The target is the protein component of ribonuclease P from Gammaproteobacteria.

Target sequence: MPVKQAFSSEVRLLTADDFTQVFQNGCCKAGDNAFLLLARHNQLEQPRLGLVIAKKQLKRAVDRNRVKRIARESFRHQLQALAGVDVVVLCRSGAFGLDKAEIRHHMNRLFDKIVRLNNP

Starting nanobody, numbered sequentially along the chain: EVQLLESGGGLVQPGGSLRLSCAASGRTGPLLLMGWFRQAPGKGREFVATIIWIVDRTYYGDSVKGRFTISRDNSKNTAYLQMNSLRAEDTAVYYCAAIAEDDSYISINGILEYWGQGTQVTVSS

The two are predicted to dock like this:
Amino acid sequence: MPVKQAFSSEVRLLTADDFTQVFQNGCCKAGDNAFLLLARHNQLEQPRLGLVIAKKQLKRAVDRNRVKRIARESFRHQLQALAGVDVVVLCRSGAFGLDKAEIRHHMNRLFDKIVRLNNP
Amino acid sequence: EVQLLESGGGLVQPGGSLRLSCAASGRTGPLLLMGWFRQAPGKGREFVATIIWIVDRTYYGDSVKGRFTISRDNSKNTAYLQMNSLRAEDTAVYYCAAIAEDDSYISINGILEYWGQGTQVTVSS
Repeated sequence: MPVKQAFSSEVRLLTADDFTQVFQNGCCKAGDNAFLLLARHNQLEQPRLGLVIAKKQLKRAVDRNRVKRIARESFRHQLQALAGVDVVVLCRSGAFGLDKAEIRHHMNRLFDKIVRLNNP
Repeated sequence: EVQLLESGGGLVQPGGSLRLSCAASGRTGPLLLMGWFRQAPGKGREFVATIIWIVDRTYYGDSVKGRFTISRDNSKNTAYLQMNSLRAEDTAVYYCAAIAEDDSYISINGILEYWGQGTQVTVSS
């Protein structure tokens, strides 16, 4: 029972259709110069997270993995507040060169905005 | 503000091909996402395809997978929808939609900010 913040397949957008549902039925978005979060209501009890981070945006694998890990951490800490919401994270040009603390600041702030937009 | 202009619609026989274009213009930076939706008479709007602009990643609706291809031309700020093996059920008005770089990133009325006026595609024998 110690792993209460694990990132399992139940909270991932896994298929192209999962991502398509966010693009087709998106309800809200929040972003800044580094990231854009797109959201939809998913009719599930669990939230789900999808990531769109390509080599063209962040050439080094270590940088891509850092963004992915921090996005997942921020998402995991909001599981209850994001219940029933699918979120797609898009990386933007402003993400280049950010360190770990900066990435975390952006992600936490944007996930908080998504929570607020879905829990008025 | 971004304006989207669709073109390339028309009448085609089943099995035929058409290429739609969606040109983005106006006061804005680069696009983030552009996509195509369609609406047949008496039906709701259906997702067709989207391209995430900067990463050149594409997604397709189930009804068009393998037949339609979305692409982009950065120099023209234009997305294309190549439609092959057209069927009668593809008859619809096709709309382009986009998310562009701008100062406002907060929305509660959906994720797509800009919509074109549509172009008619008719597939009939």

Every structure and outcome here was computed, and none was measured.

## Trial 1

V55A with D103G yielded a binder predicted to grip the target more firmly than the starting design, and both were kept. In CDR2, V55 had packed against target A54 and Q57, whereas alanine only grazed target V52 and A54. Position 103 in CDR3 made no steady contact either way, so the contacts left the gain unexplained.

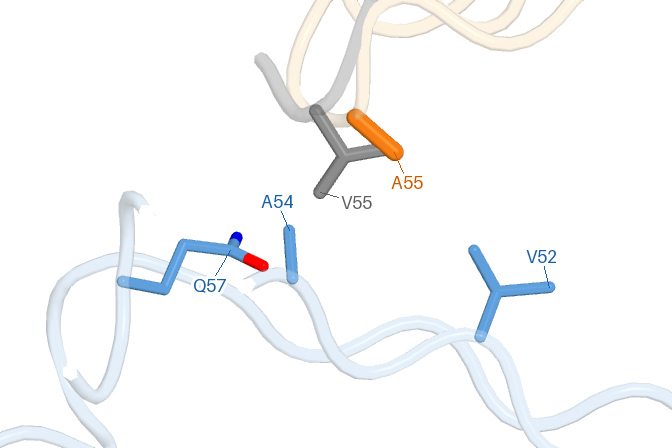
V55A beside target V52, A54 and Q57, with the old side chain gray, the new one orange and target residues blue. Only one of the repeated predictions is pictured each time, with dashes for its possible hydrogen bonds; some don't hold up in repeat predictions, and the text doesn't count them.

## Trial 2

If tested, D56S with Y59D was expected to come out far behind the running best. Both lay in CDR2, where D56 had merely brushed target K56. Y59 had rested on target A16, F19 and F23, a greasy patch that the short, charged aspartate hardly reached. That seemed the likelier cause.

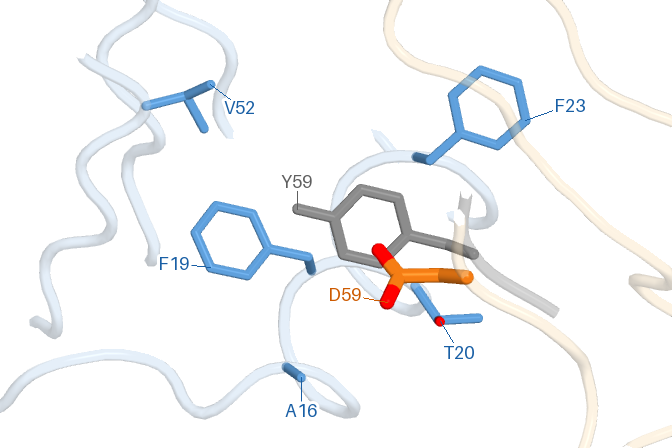
Y59D with target A16, F19, T20 and F23.

## Trial 3

I54A with I108P was predicted to be favorable for binding, and both were carried forward. Alanine in CDR2 settled against target K56 and Q57, which isoleucine had only skimmed. Proline loosened the contact with target L117 but may have stiffened CDR3, and binder E101 gained a hydrogen bond to target S93.

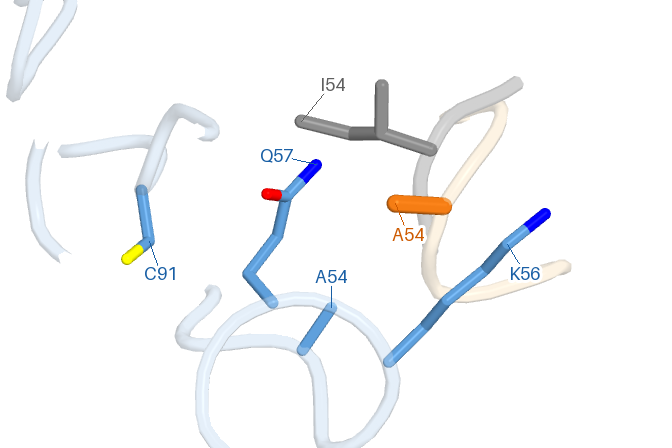
I54A with target A54, K56, Q57 and C91.

## Trial 4

I52V, I99D and D102L yielded a much weaker predicted grip than the running best. Valine in CDR2 kept target F23 but lost target V52 and L90. In CDR3, D99 traded packing on target L36 and L38 for a salt bridge with target K29, probably a poor exchange beside leucines. Position 102 stayed peripheral.

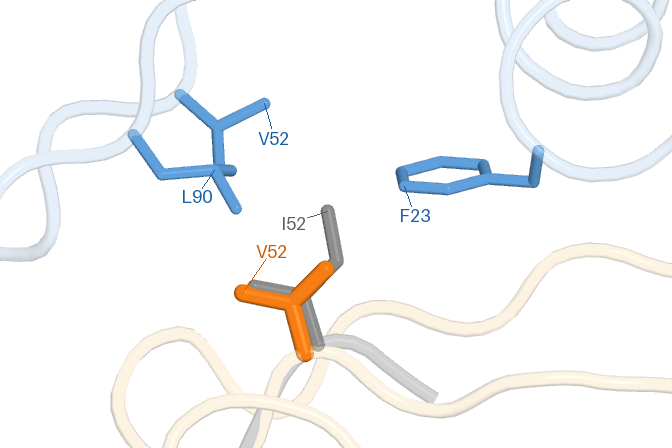
I52V with target F23, V52 and L90.

## Trial 5

The combination of Y59R, G110K and I111T was expected to finish far behind the running best, and no reliable pose emerged. Besides Y59, it replaced G110, whose backbone bonded to target C27, and I111, which nestled among target F23, G26, C28, K29 and L38. Any of these more polar replacements could have been responsible.

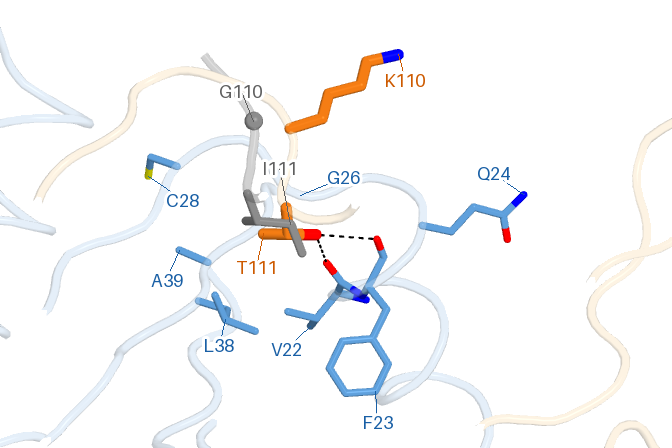
I111T and G110K near target F23, G26, C28 and L38.

## Trial 6

Y105F with I111A was computed to be strongly unfavorable for binding. F105 kept the tyrosine's packing on target K29 and its backbone bond to target G31. A111 lost the isoleucine's packing and its hydrogen bond to K29, suggesting that this CDR3 position needed hydrophobic bulk.

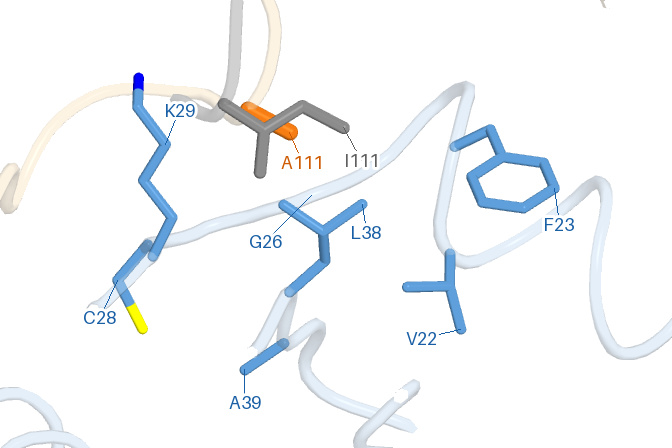
I111A with target F23, G26, C28, K29 and L38.

## Trial 7

L33M with R57F gave a binder modelled to hold the target far less firmly than the running best. M33 in CDR1 still met target F23, and F57 in CDR2 still met target V52. Nearby, binder L32, I52 and A54 each lost packing, hinting at a shifted fit, but the size of the drop was hard to explain.

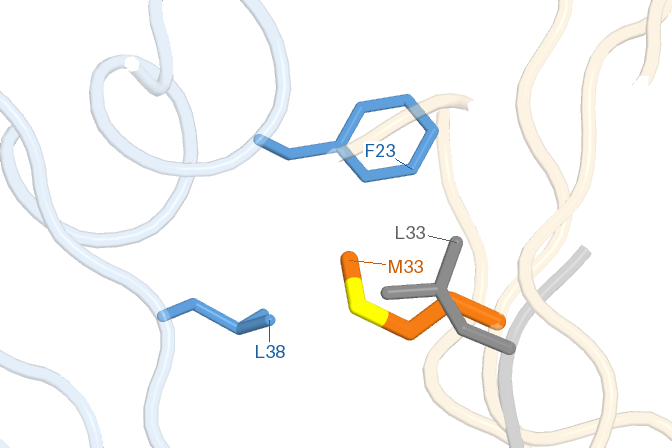
L33M with target F23 and L38.

## Trial 8

In a test, Y59K with G110I was expected to fall far behind the running best. Lysine formed a salt bridge with target D17 but gave up target A16 and F23. I110 lost glycine's backbone bond to target C27 and bonded to target K29 instead. The new charge pair apparently could not make up for these losses.

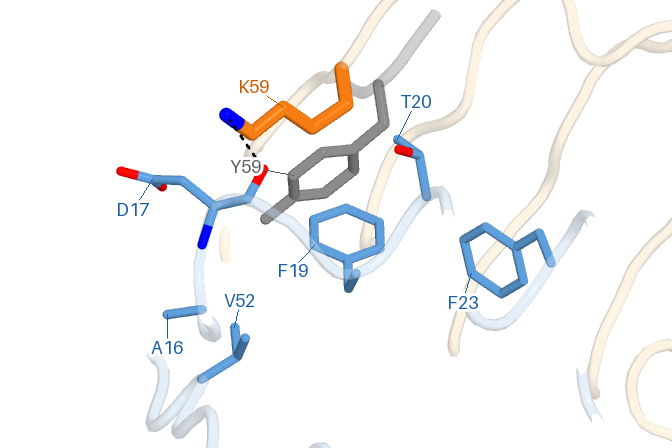
Y59K with target A16, D17, F19 and F23.

## Trial 9

L33H with I52T was predicted to be very unfavorable for binding, and the model could not place the binder with confidence. Both original side chains had covered target F23, with I52 also reaching target V52 and L90. Polar replacements probably suited that hydrophobic surface poorly.

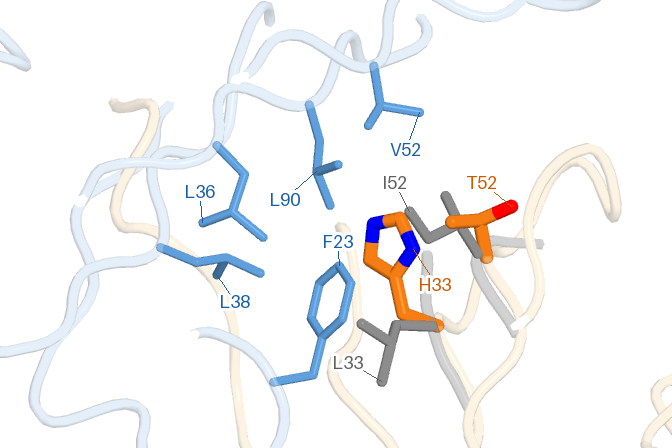
I52T and L33H, laid onto the earlier design's pose, with target F23, V52 and L90.

## Trial 10

L32P with L33S yielded a far looser predicted grip than the running best, with no dependable pose. These CDR1 leucines had lain against target R92 and F23, respectively. Serine offered little nonpolar surface, and proline may have distorted the loop.

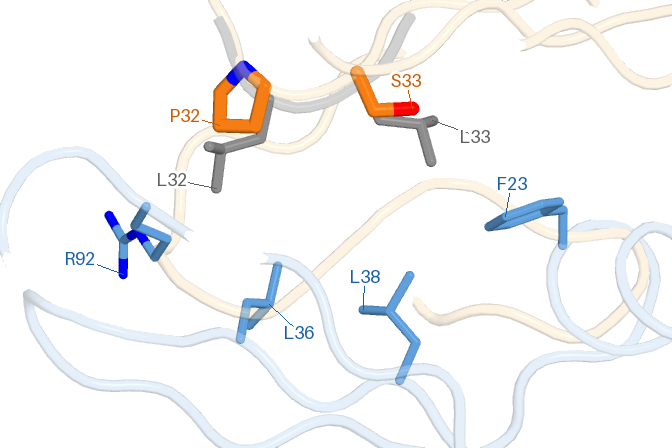
L32P and L33S, laid onto the earlier design's pose, with target F23 and R92.

## Trial 11

T50Y with I111D was expected to trail the running best by a wide margin, and its pose was uncertain. T50 in CDR2 and I111 had both touched target F23. Tyrosine may have crowded that ring, while aspartate put a charge where hydrophobic packing had been.

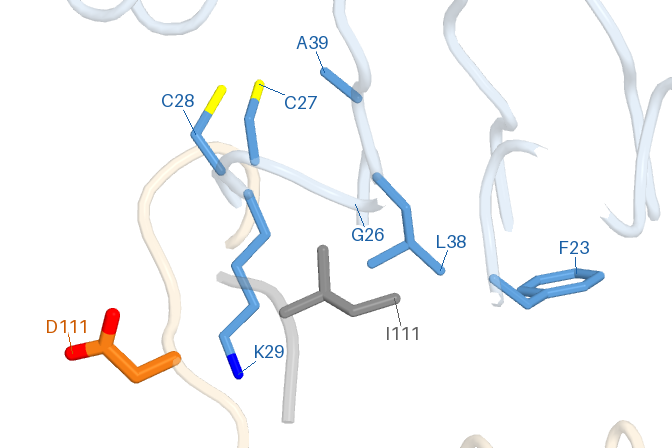
I111D, laid onto the earlier design's pose, with target F23, C28, K29 and L38.

## Trial 12

D102N with E113D was predicted to favor binding, and both joined the running best. N102 lost a marginal contact with target R92, while the shorter D113 kept the salt bridge to target K29. Binder S104 gained a hydrogen bond to K29 and binder Y105 packed on target G31 and D32, although I111 slipped off target F23. CDR3 may have reseated slightly.

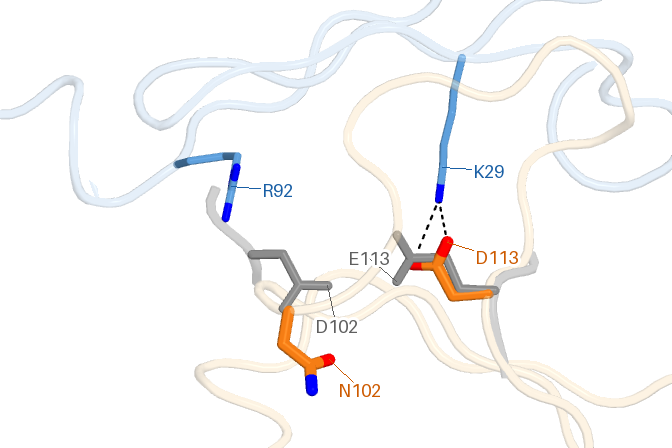
E113D and D102N with target K29 and R92.

## Trial 13

Y105S with I106T yielded a binder predicted to grip about as firmly as the running best, and was not adopted. Serine lost the ring's contacts with target G31, D32 and R92 but kept the backbone bond to G31, and T106 still packed on target L117. The backbone seemed to matter most at 105.

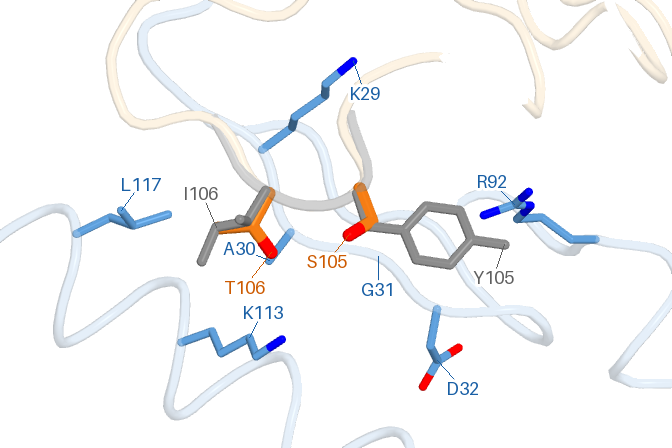
Y105S and I106T with target G31, D32, R92 and L117.

## Trial 14

If tested, I52V with R57Y was expected to come out about level with the running best, which stayed unchanged. Valine again kept only target F23, and tyrosine took over arginine's packing on target V52. This pointed to I99D or D102L as the problem in trial 4, though the background differed.

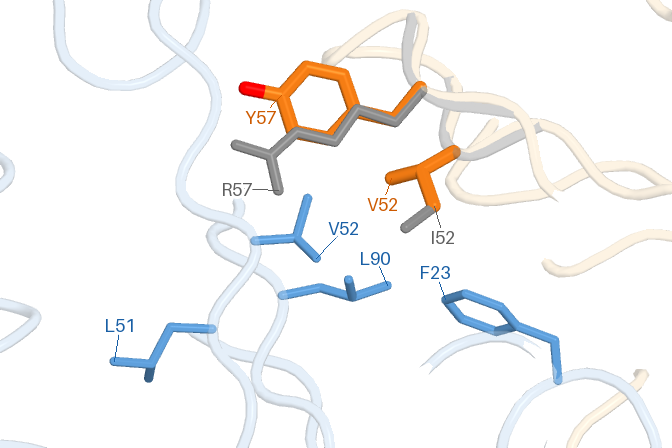
I52V and R57Y with target F23, V52 and L90.

## Trial 15

N109R with D113Q was computed to be unfavorable for binding. Position 109 only brushed target C27, before and after. Glutamine packed on target K29 but could not form the salt bridge, and binder S104 lost its bond to that residue too. The missing charge was the likelier cause.

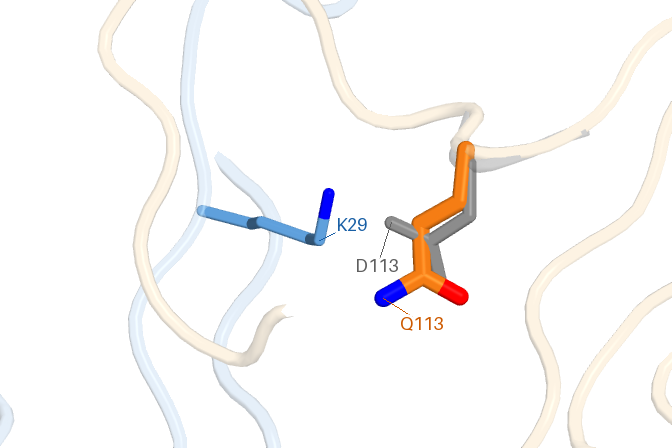
D113Q with target K29.

## Trial 16

I52H, Y105H and S107Y gave a much weaker modelled hold than the running best. H52 lost target F23 and L90, and H105 lost the backbone bond to target G31. Y107 kept its backbone bond to target K29 but not its packing there. Binder E101 also lost its salt bridge with target R92, leaving several plausible causes.

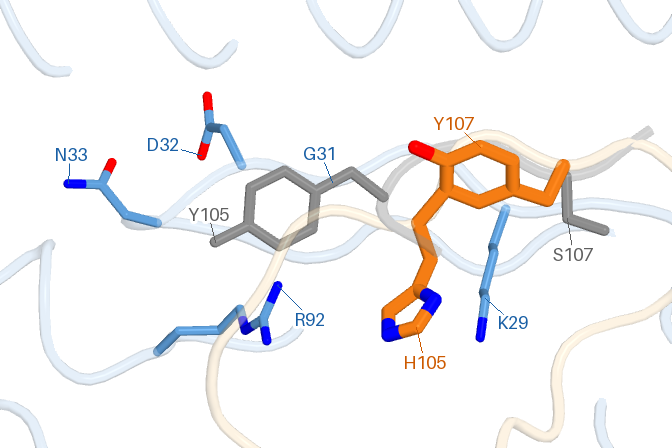
Y105H and S107Y with target K29, G31, D32 and R92.

## Trial 17

Y105S, I106Y and L112F together were expected to come out ahead of the running best, and all were kept. S105 preserved the bond to target G31, while Y106 reached target K113 as well as L117. F112 grazed target F23, where leucine had made no steady contact. Since serine had brought no gain in trial 13, the new aromatic rings may have helped.

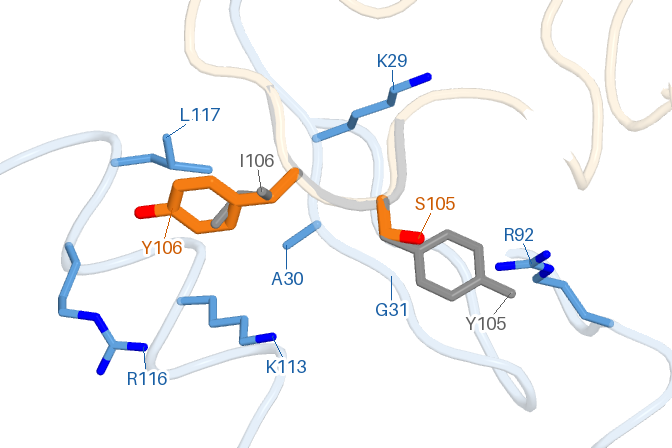
Y105S and I106Y with target G31, K113 and L117.

## Trial 18

S105N with Y106L was predicted to be roughly neutral for binding and was not adopted. Asparagine kept the bond to target G31 and added one to target R92. Leucine retained target K113 and L117 and added target A30, suggesting that 106 did not require a ring.

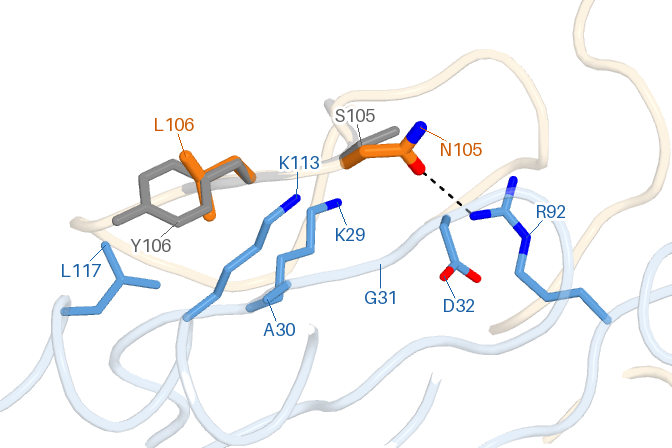
Y106L and S105N with target A30, G31, R92, K113 and L117.

## The overall best

The best design came from trial 17 and carried I54A, V55A, D102N, D103G, Y105S, I106Y, I108P, L112F and E113D. It was predicted to bind far better than the start, with a confidently modelled interface.

Final sequence: EVQLLESGGGLVQPGGSLRLSCAASGRTGPLLLMGWFRQAPGKGREFVATIIWAADRTYYGDSVKGRFTISRDNSKNTAYLQMNSLRAEDTAVYYCAAIAENGSSYSPNGIFDYWGQGTQVTVSS

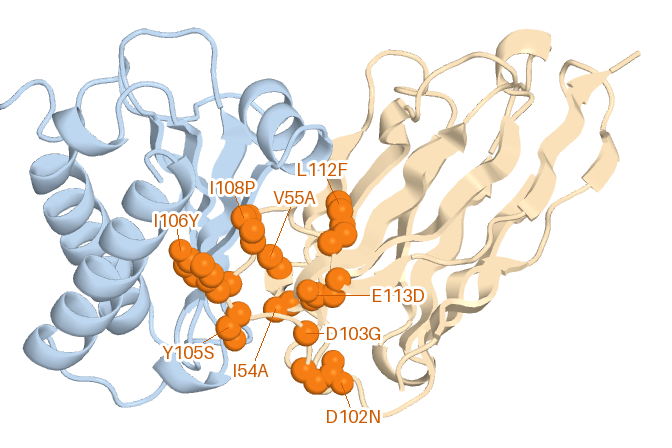
The whole final complex, with the target pale blue, the binder pale orange and side chains that differ from the start as orange spheres.

## What this target wants

Mutations always came in groups, so preferences at single positions remain inferences. The predictions favored a largely hydrophobic cover around target F23, built from binder L33, F47, T50, I52 and Y59, with binder I99 and I111 against target L38. Valine was tolerated at 52, and small side chains suited 54 and 55.

They also favored CDR3 backbone bonds from binder G110, S107 and position 105 to target C27, K29 and G31. Around these, the preferred designs had acids at binder 101 and 113 facing target R92 and K29, and tyrosine or leucine at 106 against target K113 and L117.

The predictions argued against polar or charged replacements at binder 33, 52, 59, 99 and 111, even when a salt bridge resulted. Shrinking I111, enlarging T50 or G110, and neutralizing 113 also appeared only in designs expected to bind less well.